A binder for this site on a bacterial disulfide oxidoreductase has to cover exposed aromatic and aliphatic side chains while accommodating the charged and polar groups around them. Burying a nonpolar surface is generally favorable, but taking water away from a charge or a hydrogen-bonding group is costly unless a new partner is supplied. The binder here is an antibody Fv. All structures are models, and all binding effects are computed from them rather than measured.

Target sequence: MRRTEDGKLEVFVYGTGIICASCVNAPSSEETASWLQSLFNRKYGEQIHVRYIDFQKPTNEEEKAFARRMMLEDLWYPVVLIEDEIVTEGNPNLKKIFKKLDQLGIKPIEDE

Starting Fv: VH: EVTLKESGPALVKPTQTLTLTCTFSGFSLATVKVEVGWIRQPPGKALEWLANIESRDDKDYNPSLKNRLTISKDTSKNQVVLTMTNMDPVDTATYYCARIRVIALAVWGQGTMVTVSS VL: DIQMTQSPSSLSASVGDRVTITCLASEDVDYALAWYQQKPGKAPKLLIYILFNLPSGVPSRFSGSGSGTDYTLTISSLQPEDFATYYCQQFYDLPYTFGGGTKVEIK

Predicted complex (target, then binder):
Amino acid sequence: MRRTEDGKLEVFVYGTGIICASCVNAPSSEETASWLQSLFNRKYGEQIHVRYIDFQKPTNEEEKAFARRMMLEDLWYPVVLIEDEIVTEGNPNLKKIFKKLDQLGIKPIEDE
Amino acid sequence: EVTLKESGPALVKPTQTLTLTCTFSGFSLATVKVEVGWIRQPPGKALEWLANIESRDDKDYNPSLKNRLTISKDTSKNQVVLTMTNMDPVDTATYYCARIRVIALAVWGQGTMVTVSS
Amino acid sequence: DIQMTQSPSSLSASVGDRVTITCLASEDVDYALAWYQQKPGKAPKLLIYILFNLPSGVPSRFSGSGSGTDYTLTISSLQPEDFATYYCQQFYDLPYTFGGGTKVEIK
């Protein structure tokens, strides 16, 4: 399971703000990552860290390989990865994301 | 600036099929992937979601209307198209298209009024 | 289907009043809820989206709150331009249902 140094599950968001020059008012992929992190903090507490990756500026071989895959498969960014699995592409599907997290044993915090 | 504009007939007879188009300005559907929804509002009544078309042309329909609705993209005309079969006077409404962003209807067209009567 | 029950259906208030509008979902929607403002003869305008974020250009007197099934839109100091009908919408599960609307009238 991909985890940070402090044991949080990593959720990856691949995107970019550059390709859609004509998308005034279009959501940035980085905004989606920020919004997902806030939602996960409220529902799961400190269990999850969202990492944003700009696929036009990959920093290692793994990121380069996934960027190539996005182009070859014509994936619609932002792409949400959990445990190397594409969970959603484009506008996030919360039901699919929460289902994947449940399958991994990540449970909501008790707030009632 | 990205804008959406609905177009279609203002008057439809009962049992006819309604075809509405949502035309985009400011970008090309051939190169930019967007998610678009259709919503209607009967005069003086609440908003009702009808359909979405998503990434990879996945489609979702309001279950109460599923057998009557079809949504598609026509990238050659830069349009999203909604058809609704077997129109009835209760379907009289203003029809809107809207761009979906960050789990909300972020940009709306101005709407087009469709009256269904003999 | 997730039913969205909005209350009140209408209200009248004075300029400067604090106004609250509630939206009750028939099941948990996990903050996947938006609020819209619609003025007569106009298309709806997005006011608030997921986790109570305000789009650019929406005045800070508008705010959202809530969790689970219970959500609230607050106007902290009602202005004359806030005369409108307000709708909630859930984006948790299909169909993405709207509340019945709340008409706000300025005294």

Residues are numbered sequentially along each chain. At the start, the third heavy-chain loop and the second light-chain loop meet at target W35, and the antibody forms salt bridges with target K43, D74, E89 and K95.

The first design makes the replacement V34->F in the first heavy-chain loop, where valine only grazes target W76. It is predicted to strengthen binding and is carried forward. Phenylalanine also has little contact with W76, but heavy-chain V102 now reaches target P92, and heavy-chain A106 packs against target N25 and forms a backbone hydrogen bond to it. Some packing on target W35, L94 and K43 is lost. The larger side chain probably acts indirectly, by repositioning the neighboring loops.

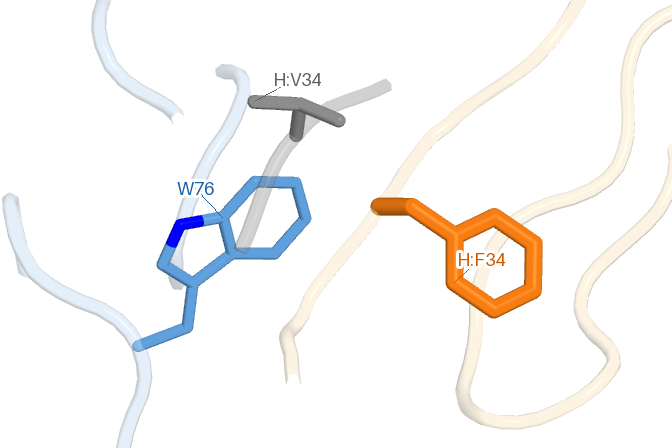
Heavy-chain V34->F beside target W76, with the old side chain in gray, the new one in orange and the target in blue. These views use one predicted model apiece and draw its polar contacts as dashes; the description keeps to bonds found in a majority of the models.

In the best design so far, light-chain Y31 lies against target S38 and makes a backbone hydrogen bond to target W35. The replacement Y31->I is expected to reduce affinity sharply and is dropped. The complex cannot be modelled with confidence, so there are no new contacts to interpret. One possibility is that isoleucine, which branches close to the backbone, disturbs the shape of this loop.

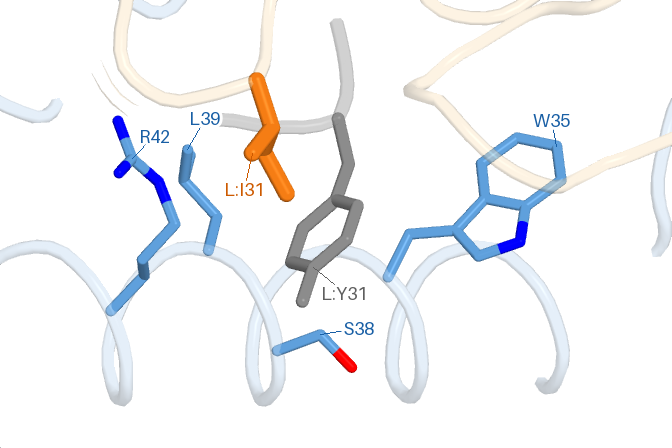
Light-chain Y31->I with target W35, S38, L39 and R42.

Light-chain L51 rests on the same target helix, across S34, W35 and S38. With L51->Y, binding is predicted to weaken, so leucine stays. Tyrosine keeps W35 and S38 but loses S34, and light-chain Y31 also comes away from S38. A long, flat ring seems to fit this surface less well than a compact aliphatic group.

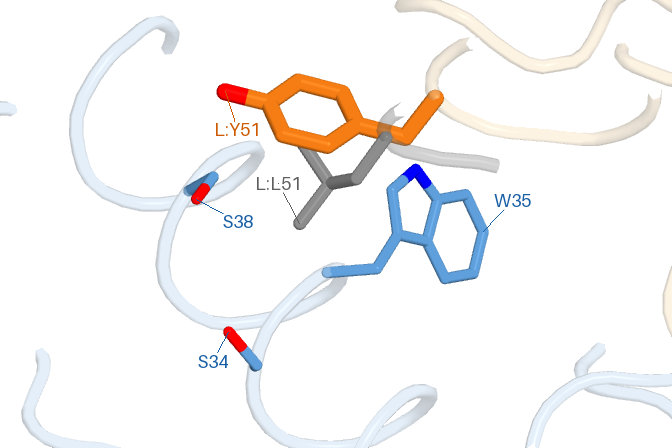
Light-chain L51->Y with target S34, W35 and S38.

Heavy-chain V36->A trims a residue that has no consistent contact with the target. Predicted affinity is essentially unchanged, and valine is retained. Alanine makes no steady contact either, which suggests that the missing methyl groups matter little to the interface.

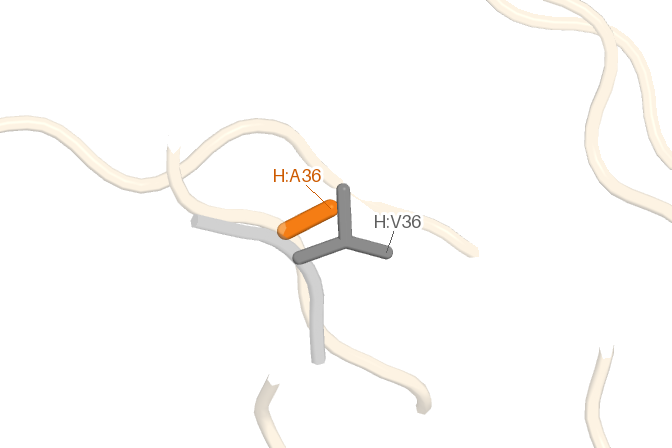
Heavy-chain V36->A, with no target residue near enough to draw.

Light-chain A32->D puts a carboxylate where alanine just brushes target W35 and L94. The design is expected to bind about as well as before and is not taken forward. Aspartate packs against L94 and the antibody shifts. Light-chain D30 gains a salt bridge to target K43, while heavy-chain A106 loses its hydrogen bond to target N25. These and other exchanges may roughly cancel.

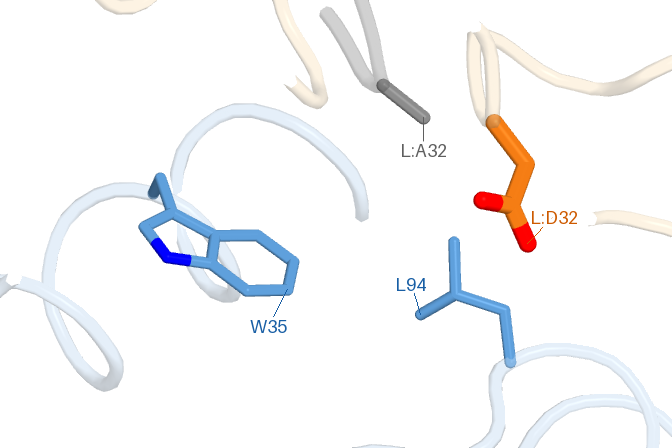
Light-chain A32->D with target W35 and L94.

Light-chain I50 touches both target P27 and W35, and I50->L changes its branching without changing its size. This replacement is predicted to weaken binding, so it is set aside. Leucine retains only W35, and the third heavy-chain loop loses contacts with target P92 and N25. Because the two isomers are similarly hydrophobic, shape is the likely cause.

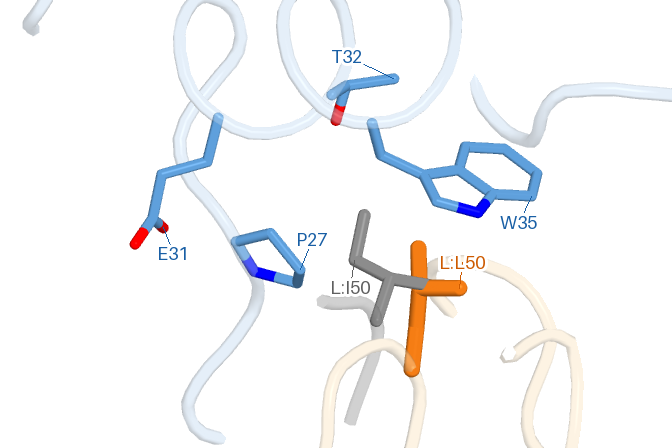
Light-chain I50->L with target P27, E31, T32 and W35.

Heavy-chain K33 forms a salt bridge with target D74, donates a hydrogen bond to its backbone and lies against target W76. The replacement K33->R is expected to reduce affinity, and lysine is kept. Arginine makes the same interactions, but the antibody moves, gaining some contacts while giving up those of heavy-chain V102 with target P92 and heavy-chain A106 with target N25. Making room for the broader guanidinium group may therefore carry a cost elsewhere.

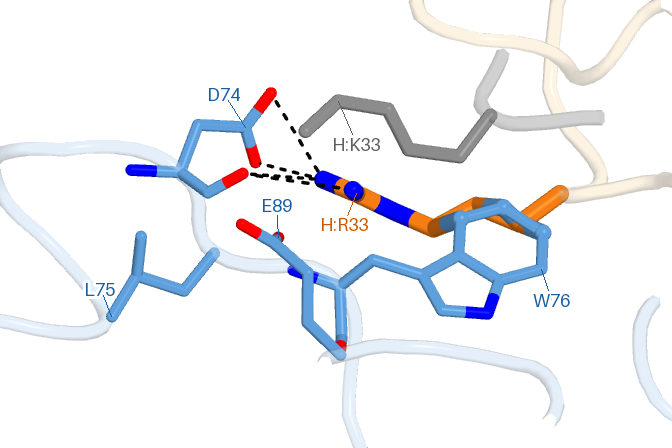
Heavy-chain K33->R with target D74, L75, W76 and E89.

In the third heavy-chain loop, R101 packs against target A26 without forming a salt bridge to the target. R101->M leaves predicted binding about level and is not adopted. Methionine still touches A26. The antibody shifts, so that light-chain D30 pairs with target K43, while light-chain D28 loses its salt bridge to target R42 and heavy-chain A106 leaves target N25. The positive charge at 101 appears dispensable, although removing it is not enough to help.

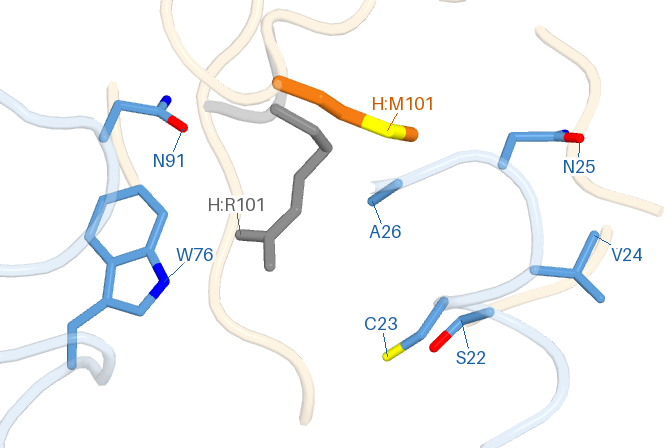
Heavy-chain R101->M with target S22 through A26, W76 and N91.

The next design returns to light-chain Y31, with its backbone hydrogen bond to target W35 and its packing on S38, and makes Y31->N. Little change in affinity is expected, and tyrosine remains. Asparagine preserves the hydrogen bond but leaves S38, while light-chain D28 and D30 gain packing on target R42. Taken with the isoleucine result, this suggests that backbone geometry matters more here than an aromatic ring.

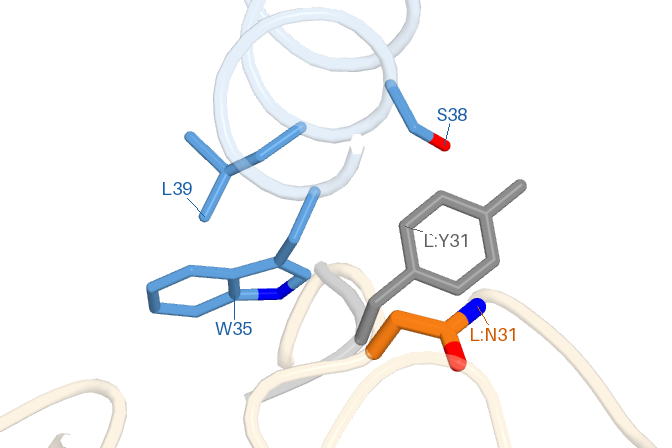
Light-chain Y31->N with target W35, S38 and L39.

Its neighbor, light-chain D30, forms a salt bridge with target R42 and sits against target L39. D30->S is expected to enhance affinity and joins the best design so far. Serine packs on both L39 and R42, and salt bridges appear between heavy-chain K33 and target E89 and between heavy-chain D60 and target K95. A small neutral group is probably cheaper to bury beside leucine than a carboxylate, which could outweigh the lost ion pair.

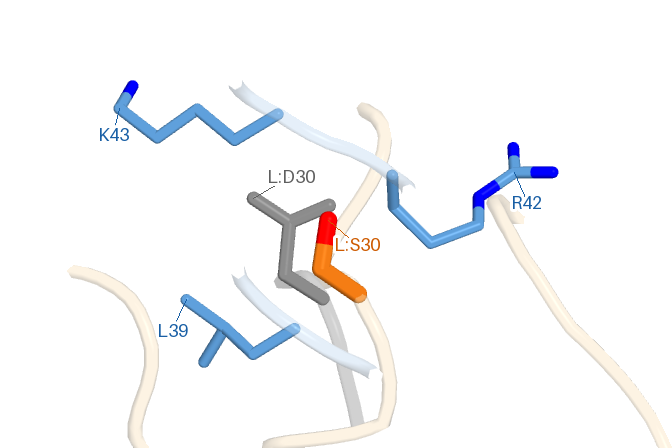
Light-chain D30->S with target L39, R42 and K43.

Light-chain N53->R lengthens a side chain that only skims target E31. Predicted binding hardly moves, so asparagine stays. Arginine does pack against E31 and form a salt bridge with it, but heavy-chain R99 loses a hydrogen bond to target S22, and light-chain L51 parts from target S38. The new pair may only repay these losses and the cost of desolvating its charges.

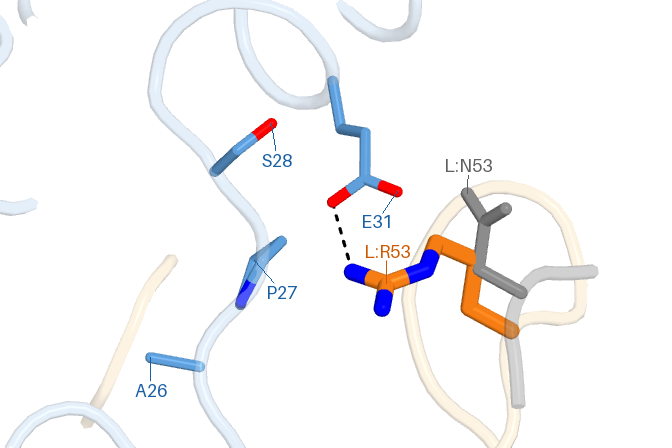
Light-chain N53->R with target A26, P27, S28 and E31.

Heavy-chain E35 forms a hydrogen bond with target N91, and E35->K reverses its charge. The replacement is predicted to weaken binding and is discarded. Lysine touches N91 without a hydrogen bond, and the backbone of heavy-chain I100 loses its own bond to that residue. Glutamate can accept a hydrogen bond whereas the lysine side chain can only donate, which probably explains the disruption.

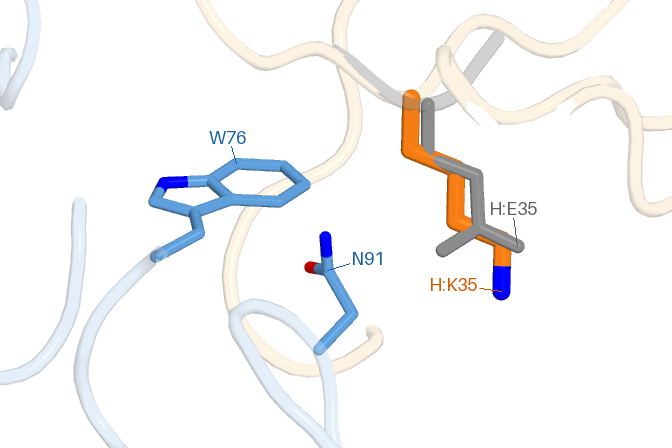
Heavy-chain E35->K with target W76 and N91.

Heavy-chain V107 makes only glancing contact with target V24, and V107->G removes its side chain. Expected affinity stays much the same, and the replacement is not kept. Glycine has no steady target contact, and heavy-chain A106 loses its hydrogen bond to target N25. New hydrogen bonds from heavy-chain R101 to the backbone of target Y77 and from light-chain Y49 to target E31 may compensate.

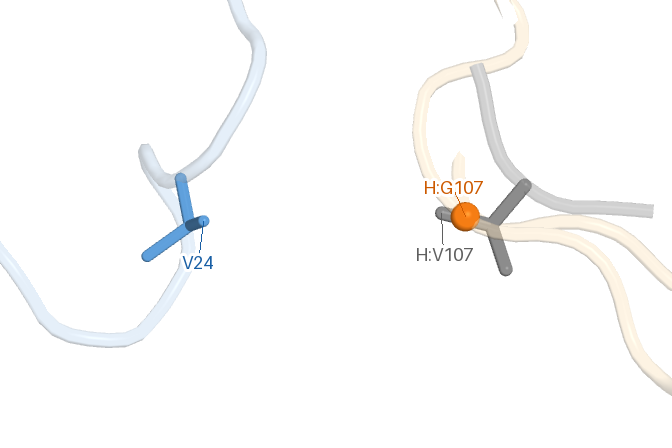
Heavy-chain V107->G beside target V24.

Heavy-chain R101->V places a short, branched side chain where arginine rests on target A26. No clear change in binding is predicted, so the best design so far stands. Valine maintains the A26 contact. Light-chain D28 takes over from light-chain Y31 in packing on target R42, and heavy-chain K33 loses its salt bridge to target E89. As with methionine, a nonpolar group seems to be an adequate substitute and no more.

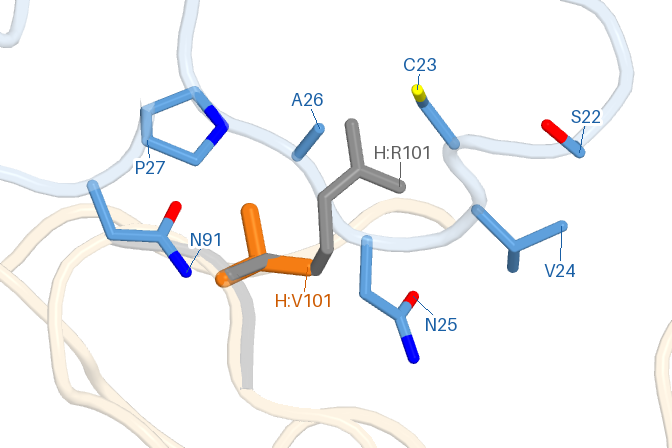
Heavy-chain R101->V with target S22 through P27 and N91.

Heavy-chain R101->Q exchanges the same arginine, still against target A26, for a neutral amide. This design is predicted to strengthen binding and is retained. Glutamine packs on A26, and the changes elsewhere match those seen with valine, so the contacts do not explain the difference. A polar but uncharged group may suit the nearby target loop better than either a cation or a nonpolar side chain.

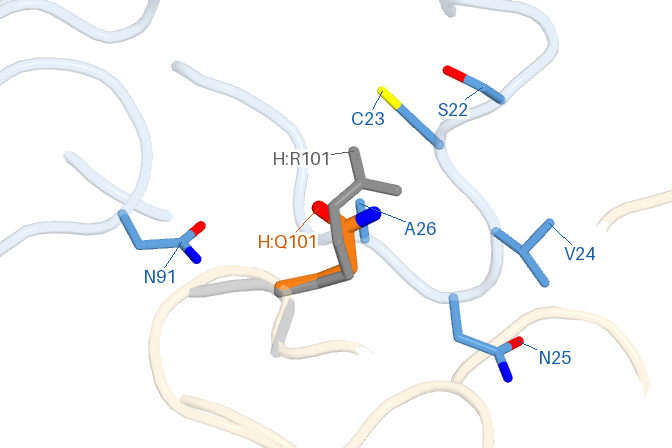
Heavy-chain R101->Q with target S22 through A26 and N91.

The best design overall combines heavy-chain V34->F/R101->Q with light-chain D30->S. Together these replacements are expected to enhance affinity greatly over the start, although confidence in the modelled interface is only moderate.

Final Fv: VH: EVTLKESGPALVKPTQTLTLTCTFSGFSLATVKFEVGWIRQPPGKALEWLANIESRDDKDYNPSLKNRLTISKDTSKNQVVLTMTNMDPVDTATYYCARIQVIALAVWGQGTMVTVSS VL: DIQMTQSPSSLSASVGDRVTITCLASEDVSYALAWYQQKPGKAPKLLIYILFNLPSGVPSRFSGSGSGTDYTLTISSLQPEDFATYYCQQFYDLPYTFGGGTKVEIK

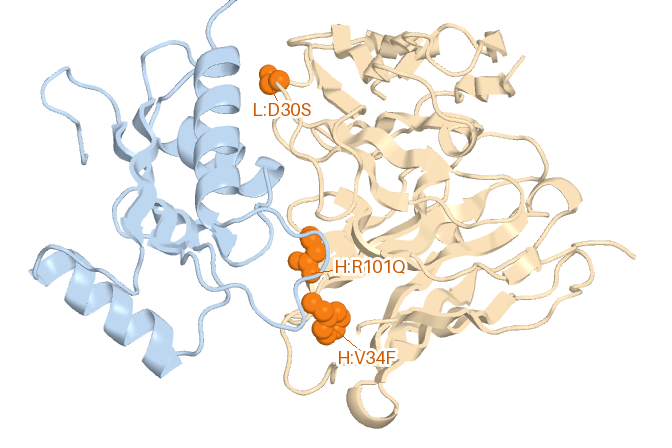
The final complex, with the target in pale blue, the antibody in pale orange and the side chains that differ from the start as orange spheres.

The predictions favor a binder that surrounds target W35 with closely fitted nonpolar side chains, here heavy-chain V102 and I103 and light-chain I50, L51 and F91. Polar interactions flank this center. Lysine at heavy-chain 33 pairs with target D74, and glutamate at heavy-chain 35 joins the backbone of the third heavy-chain loop in hydrogen bonding to target N91. Salt bridges from heavy-chain R56 and D58 and light-chain D28 to target E89, K96 and R42, respectively, complete the rim, though their contributions are untested.

The models also prefer phenylalanine to valine at heavy-chain 34, apparently as a support for the loops, and neutral polar side chains at two contact positions: serine at light-chain 30 and glutamine at heavy-chain 101. They disfavor isoleucine at light-chain 31, leucine at light-chain 50, tyrosine at light-chain 51, arginine at heavy-chain 33 and lysine at heavy-chain 35. At this site, a replacement that conserves charge or hydrophobicity can still weaken predicted binding, and an added salt bridge need not strengthen it.